# Designing a minibinder against an archaeal transposase

The target is an archaeal transposase, or possibly one domain of it. Transposases are enzymes that move segments of DNA within a genome.

Target sequence: MIMRRTNIFKLKPTKEQKRKLFELADNCSRLWNEINYKRRQSFFKGKINWNTDEEYNKYKQLVGSATAQQIIIKNNEAWRSFFALLKLKQKGRLPSHIQNVRPPRYWKDRRRGKRILRILIRNDCYSLRNVMVLKLPFGLKIRWKGKNKWKEKQGRLEIVYDDLSGQWYAFQPVEVEPSASTNWK

Starting binder, 69 residues: QKKMTFDELSSRAQSILKNLSGRFSPEEIFQFLMSLANKYIDENGIDDPEDTDEVYEFLFQLYLDFYSQ

Co-folded model of the target and the binder:
Amino acid sequence: MIMRRTNIFKLKPTKEQKRKLFELADNCSRLWNEINYKRRQSFFKGKINWNTDEEYNKYKQLVGSATAQQIIIKNNEAWRSFFALLKLKQKGRLPSHIQNVRPPRYWKDRRRGKRILRILIRNDCYSLRNVMVLKLPFGLKIRWKGKNKWKEKQGRLEIVYDDLSGQWYAFQPVEVEPSASTNWK
Amino acid sequence: QKKMTFDELSSRAQSILKNLSGRFSPEEIFQFLMSLANKYIDENGIDDPEDTDEVYEFLFQLYLDFYSQ
């Protein structure tokens, strides 16, 4: 059995690193919103358009090829999840804890009129091996606080700006094996 | 030019579902609802993508609730 856990880190970027994070996150949100707008428009007009070649080519140098691919993959996953839930609801088999089946939303905070700032980093494109810093693409080495509780198979990193606190966080999923002495069954 | 109100949008959408669903496929009904949404959007000059998508999603949820009985 594989367990999934999440390490949460509060990032301590310098002023210059903050500028780079905002630039990257803004472009990531623009990419998500552009492909999502195209997909929502085409879905509501009868047939979803899955092609993202234009958007990938536009953004791959702005956010990096791996990150652009991860944004597209995450949007694909969101749309496929929506269609799967839609099928369940139409068959009367939607789990009772799911109240609404909605197409994927934009990365936009409607109250503030601002984009939601999120960066996706592929599992092999970052490192926490140095306990002092989180190593990211574009030469970013950002100090952090928190507990690196789980260190096994790392997944796709999500870096998020919390607009209310003004803080940057990193969410690191990790696949862990339960210990032989603590069987989760 | 008289603009469709939101209450009229809702009423027309529910009428399409109630009165036409037995005569047309669910896919055709979906297309009718999205055409109605486009008319409402155009008449009210809604330009913000999030605002237009709320109109589409509102009608989509009515559609989904109707066919999920």

The target's site spans helices and loops. Its helices present the hydrophobic Tyr37, Phe43, Phe44, Phe82 and Leu86 alongside the basic Arg40 and Lys89, and its loops add Arg102, Tyr106, Lys108 and Arg110. The binder meets this surface mainly with its third helix, while its second helix touches target Phe44.

All structures and changes in binding described here are computed, not measured. Each round mutates the template, meaning the best design so far, and is judged against it. Mutations always refer to the binder.

## The face of helix 3

Round 1 makes L64K, and the variant is predicted to bind the target less tightly than the template. Binder Leu64 packs against target Leu86 and Lys89, whereas the lysine variant cannot be placed reliably on the target. A likely reason is that lysine gives up a branched hydrophobic surface and brings a positive charge next to that of Lys89.

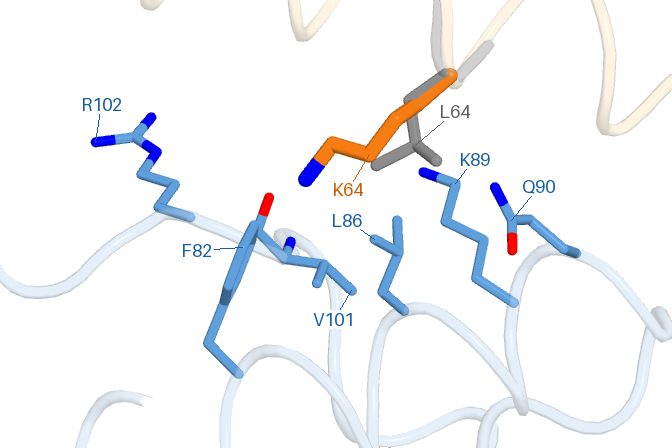
L64K, overlaid on the template's pose near target Leu86, Lys89 and Gln90, with the old side chain in gray, the new one in orange and target residues in blue. Here and below, any dashes link polar atoms that lie close in one sampled model; a bond that most other predictions lack is treated as absent in the text.

For E57K, in round 2, the computed change in binding is a decrease. Binder Glu57 forms salt bridges with target Arg40 and Arg102 and also rests against the latter. The variant has no dependable bound structure, but reversing a charge between arginines would be expected to turn attraction into repulsion.

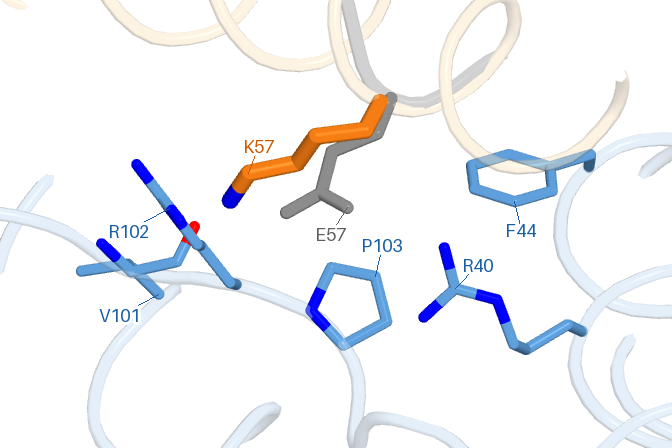
E57K, overlaid on the template's pose near target Arg40, Arg102 and Pro103.

Round 3 combines F30E/Q61W/L64E, which reduces predicted binding. In the template, binder Phe30 lies against target Phe44, Gln61 hydrogen-bonds to the backbone of target Val101, and Leu64 touches target Leu86 and Lys89. The variant's placement is uncertain. Putting carboxylates at hydrophobic contacts may be costly, as may replacing a polar amide with a bulky indole, but these effects cannot be separated.

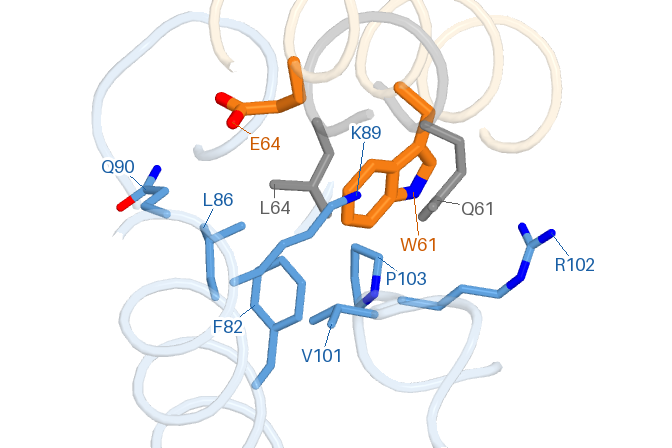
Q61W and L64E, shown with target Leu86, Lys89, Val101 and Arg102.

In round 4, the P49V/Y56K/F60L variant shows greatly improved predicted binding. Binder Val49 keeps proline's contact with target Tyr37 and also reaches Tyr106. Lys56 lies against target Phe44 as the tyrosine did, presumably using the hydrocarbon part of its side chain. Leu60 retains target Phe43 and Pro103 but gives up the phenylalanine's contacts with Phe44, Phe82 and Leu86.

Elsewhere, binder Gln31 gains a hydrogen bond to the backbone of target Phe44, and binder Asp53 stops packing on target Tyr106. Removing the aromatic rings may let the helix settle more comfortably, although no single mutation can take the credit. All three are carried into the new template.

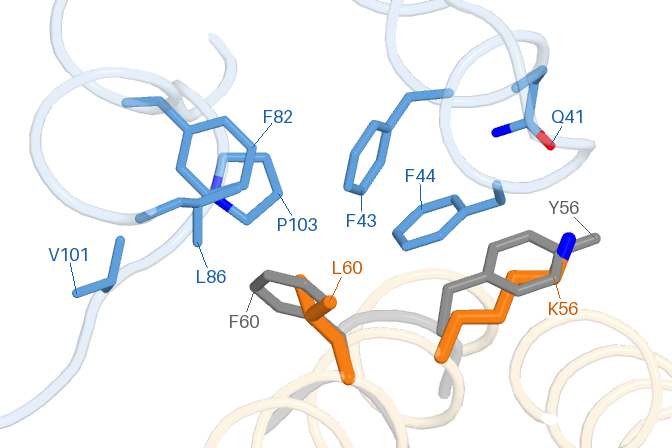
F60L and Y56K, shown with target Phe43, Phe44, Phe82, Leu86 and Pro103.

Round 5 introduces Q31L/K56V/L64Y, and the modelled complex is much weaker than the template's. Beforehand, binder Gln31 hydrogen-bonds to the backbone of target Phe44 and Lys45, Lys56 packs against Phe44, and Leu64 meets target Leu86 and Lys89. No trustworthy arrangement emerges for the variant. Valine may be too short or tyrosine too large, but the round does not identify the cause.

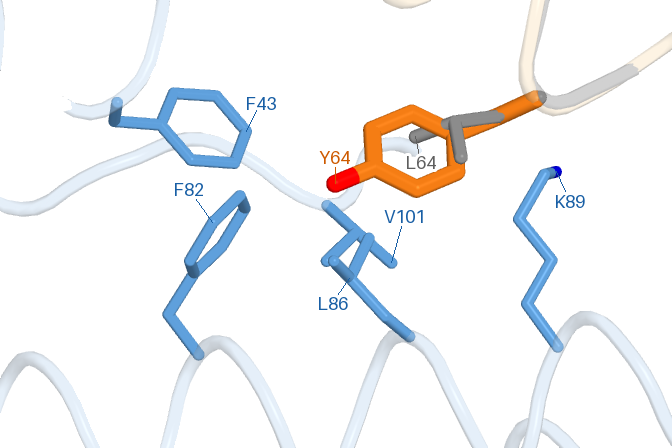
L64Y, overlaid on the template's pose near target Phe82, Leu86 and Lys89.

## Polar contacts along the edges

With Q61N, in round 6, the predicted change in binding is an increase. Binder Asn61 preserves glutamine's hydrogen bond to the backbone of target Val101, adds one to Lys89 and packs against Asn100. The amide, now one methylene closer to the helix, seems better placed to link the target's loop and helix.

Other contacts shift as well. Binder Asp53 packs against target Arg40 but loses its hydrogen bond to Gln41, and binder Glu57 packs against target Arg102. Binder Leu60 trades target Pro103 for Phe82, while binder Ser68 leaves target Lys89. Q61N joins the template.

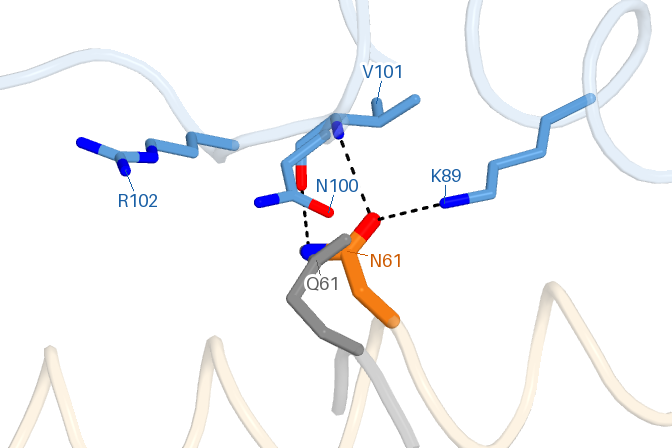
Q61N, shown with target Lys89, Asn100 and Val101.

Round 7 tests Q31L alone, which leaves predicted binding about the same. Leucine cannot make the hydrogen bonds from binder Gln31 to the backbone of target Phe44 and Lys45. It does still pack against Lys45, and binder Phe30 gains contact with target Phe43. Either the hydrogen bonds are worth little or the packing makes up for them. The result also suggests that Q31L was not the main problem in round 5, though the template differed then. Gln31 stays.

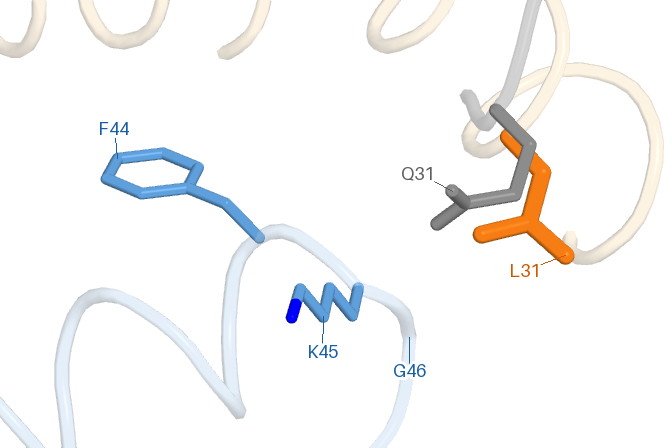
Q31L, shown with target Phe44, Lys45 and Gly46.

The E50K variant of round 8 shows sharply reduced predicted binding. Binder Glu50 packs against target Tyr106 and Arg110 and forms salt bridges with Lys108 and Arg110. Lysine in its place only grazes Arg110, and binder Asp51 and Glu54 lose their own salt bridges to that arginine. The acids appear to work as a cluster, so that one reversed charge disturbs its neighbours too.

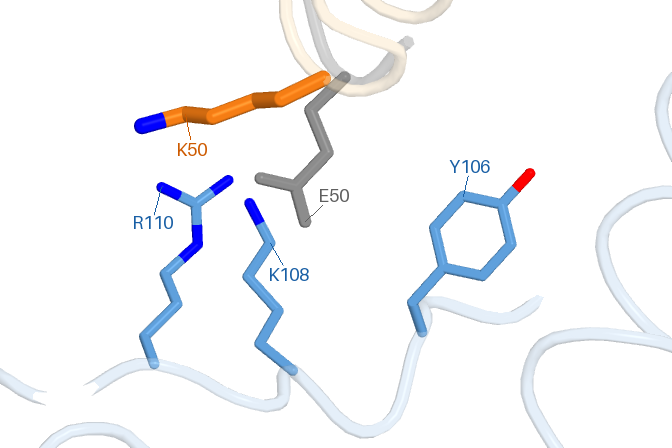
E50K, shown with target Tyr106, Lys108 and Arg110.

Round 9 makes S68W, giving a complex that is predicted to be far less tight. Binder Ser68 rests against target Gln90, and tryptophan touches both Gln90 and Lys89. However, binder Asn61 loses its hydrogen bond to Lys89, and binder Leu64 loses contact with Gln90. The large ring probably makes its own contacts at the expense of better ones nearby.

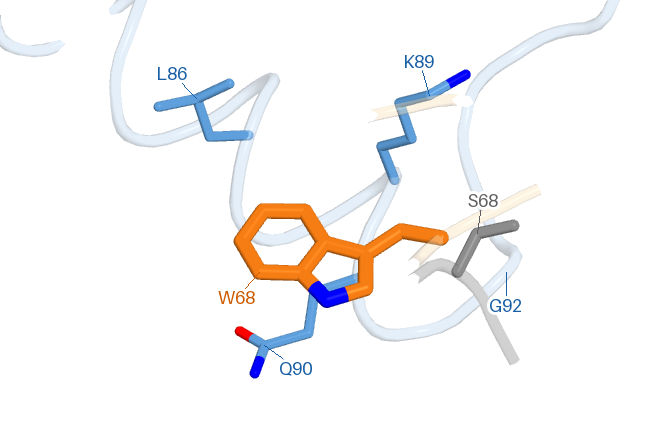
S68W, shown with target Leu86, Lys89, Gln90 and Gly92.

## Around the target's aromatic residues

For F30L/V49I/D65E, in round 10, the computed change in binding is a large decrease. In the template, binder Phe30 contacts target Phe44, Val49 lies against target Tyr37 and Tyr106, and Asp65 forms a salt bridge with target Lys89. The variant cannot be docked with any certainty. Each mutation keeps the general chemistry while altering shape or reach, so even conservative changes can be costly together. Which one matters is unresolved.

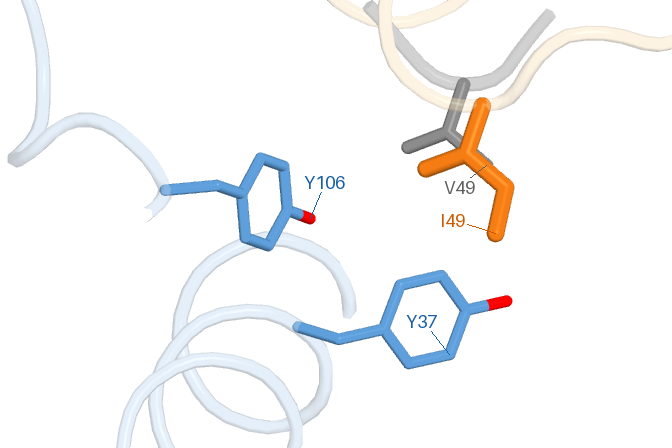
V49I, shown with target Tyr37 and Tyr106.

In round 11, M34K greatly reduces predicted binding. Binder Met34 packs against the ring of target Phe44, and with lysine there the position of the binder becomes unclear. Methionine and lysine are both long and flexible, so the probable difficulty is placing a charge in a hydrophobic contact. Binder Lys56 touches the same ring, which suggests that tolerance for lysine depends on where its charged tip can go.

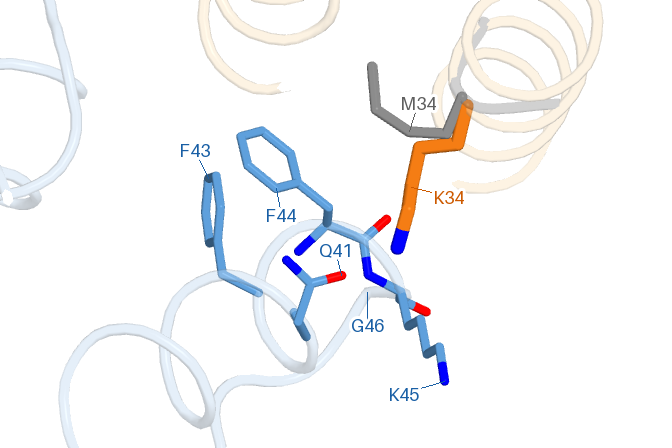
M34K, overlaid on the template's pose near target Phe43, Phe44 and Lys45.

The Q31W variant of round 12 shows much poorer predicted binding. Binder Gln31's hydrogen bonds to the backbone of target Phe44 and Lys45 disappear, and its packing on Lys45 gives way to a glancing contact with Lys45 and Gly46. Farther off, binder Glu50 loses its salt bridge to target Lys108. Leucine gave up the same hydrogen bonds without penalty, so tryptophan's bulk and poor fit are the likelier cause.

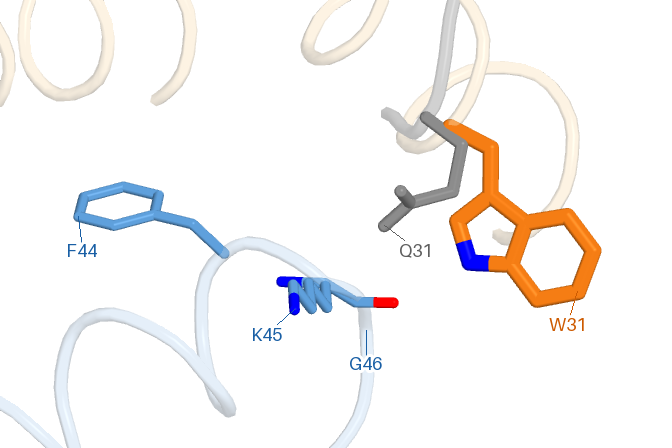
Q31W, shown with target Phe44, Lys45 and Gly46.

## Facing the target's arginines

Round 13 introduces E54F, and the variant is expected to bind less tightly than the template. Binder Glu54 forms a salt bridge with target Arg110, whereas phenylalanine finds no lasting partner. The bridge from binder Glu50 to target Lys108 is lost too. An aromatic ring can stack against arginine in principle, but this position appears to be better served by a negative charge.

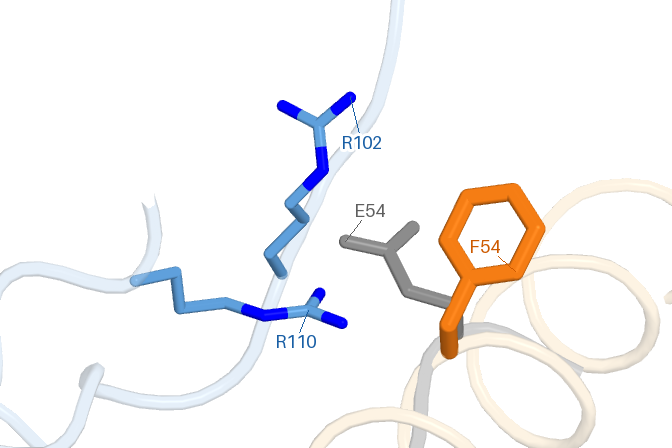
E54F, shown with target Arg102 and Arg110.

With D53S, in round 14, the predicted change in binding is a steep decrease. Binder Asp53 packs against target Arg40 and forms a salt bridge with it, while serine offers only a hydrogen bond. Binder Gln31 also stops packing on target Lys45, and binder Glu50 loses its bridge to target Lys108. A neutral hydroxyl seems a poor substitute for the carboxylate, which may help position the whole binder.

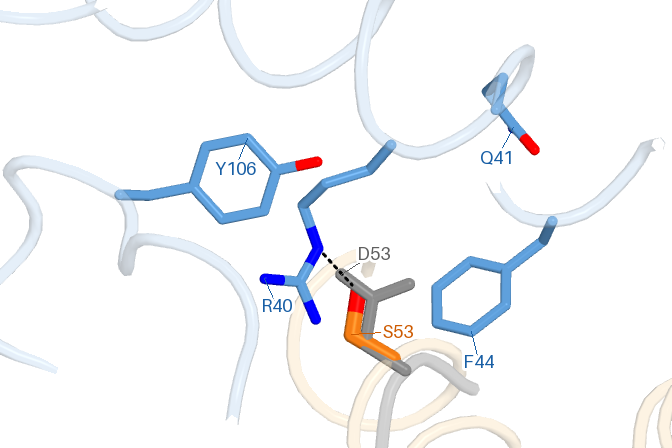
D53S, shown with target Arg40, Gln41 and Tyr106.

Round 15 combines V49S/E50D/E54A, which strongly reduces predicted binding. Binder Ser49 loses valine's contact with target Tyr37 and only brushes Tyr106. Asp50 still pairs with target Lys108 and touches Arg110, but lacks glutamate's salt bridge to Arg110 and its packing on Tyr106. Ala54 makes no consistent contact, removing another bridge to Arg110. Binder Asp48 gains a salt bridge with target Lys108, but this apparently cannot offset the combined losses.

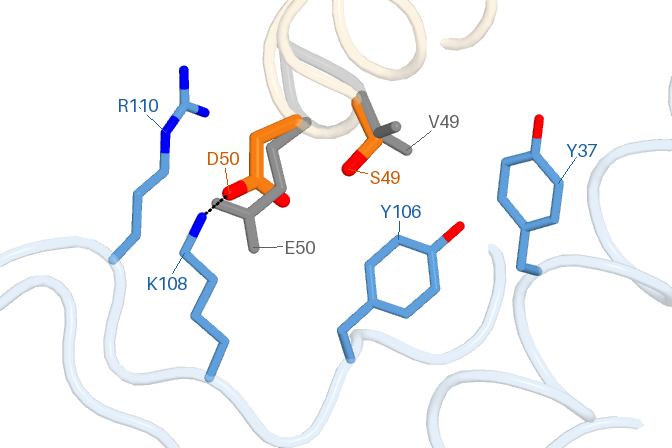
E50D and V49S, shown with target Tyr37, Tyr106, Lys108 and Arg110.

## The rim near target Gln90

In round 16, the Y67M variant shows improved predicted binding. At binder position 67, tyrosine and methionine alike make only marginal contact with target Gln90. The one contact gained is a salt bridge from binder Asp48 to target Arg110, at the opposite end of the interface. The local contacts do not explain the improvement, although a small adjustment of the helix is possible. Y67M is carried forward.

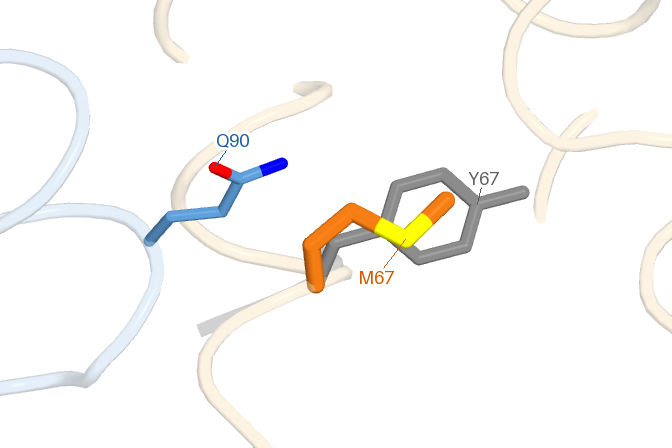
Y67M, shown with target Gln90.

Round 17 makes V49W/Y63S/S68Q, and the modelled complex is far weaker than the template's. Binder Trp49 keeps target Tyr37 but loses Tyr106. Ser63 lacks even tyrosine's faint contact with target Gln90, and Gln68 lies against target Gly92 instead of Gln90. The bridge from binder Asp48 to target Arg110 also disappears. Larger side chains at both ends of the helix may unseat it, though the individual contributions are unknown.

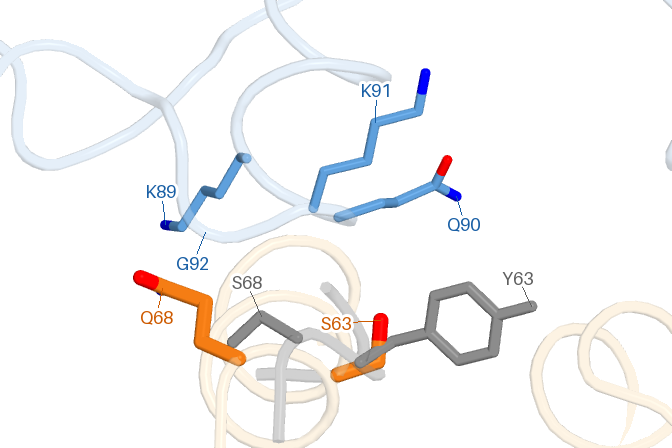
S68Q and Y63S, shown with target Lys89, Gln90 and Gly92.

## What the target wants from a binder

The best design overall is the template from round 16, which carries P49V/Y56K/F60L/Q61N/Y67M. It is predicted to bind far better than the starting design, and its interface is modelled with confidence.

Final binder: QKKMTFDELSSRAQSILKNLSGRFSPEEIFQFLMSLANKYIDENGIDDVEDTDEVKEFLLNLYLDFMSQ

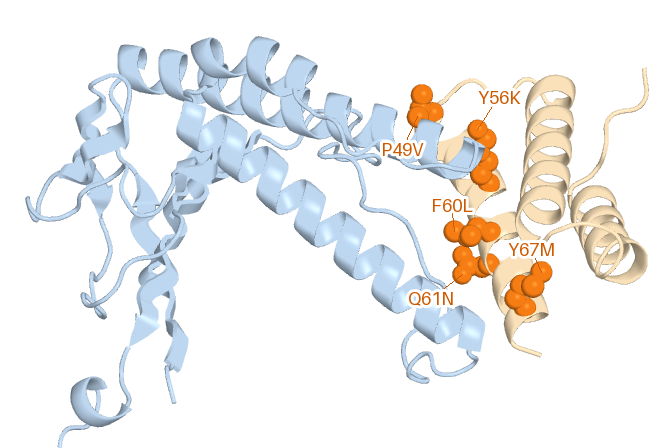
The final complex, with the target in pale blue, the binder in pale orange and the side chains that differ from the start as orange spheres.

The predictions favor an acidic face on the binder's third helix. Asp53 and Glu57 pair with target Arg40, and Glu50 pairs with target Lys108 and Arg110, supported at Arg110 by Asp48, Asp51 and Glu54. Single mutations argue for keeping the negative charge at binder positions 50, 53, 54 and 57.

Beside these charges, the predictions favor hydrophobic side chains of moderate size: binder Met34 against target Phe44, and Leu64 against target Leu86, Lys89 and Gln90. Binder Val49 on target Tyr37 and Tyr106, Lys56 on Phe44, and Leu60 on Phe43 and Phe82 are supported as a set. Binder Phe30 on target Phe44 and Asp65 beside target Lys89 are also retained, though neither is tested alone.

At the edges, the preferred binder residues are compact: Asn61 to link target Lys89 with the Val101 backbone, Ser68 beside target Gln90, and either glutamine or leucine at position 31. Methionine is favored over tyrosine at 67, for reasons that remain unclear. The predictions advise against removing or reversing the central negative charges, putting lysine at binder position 34 or 64, and placing tryptophan at 31 or 68.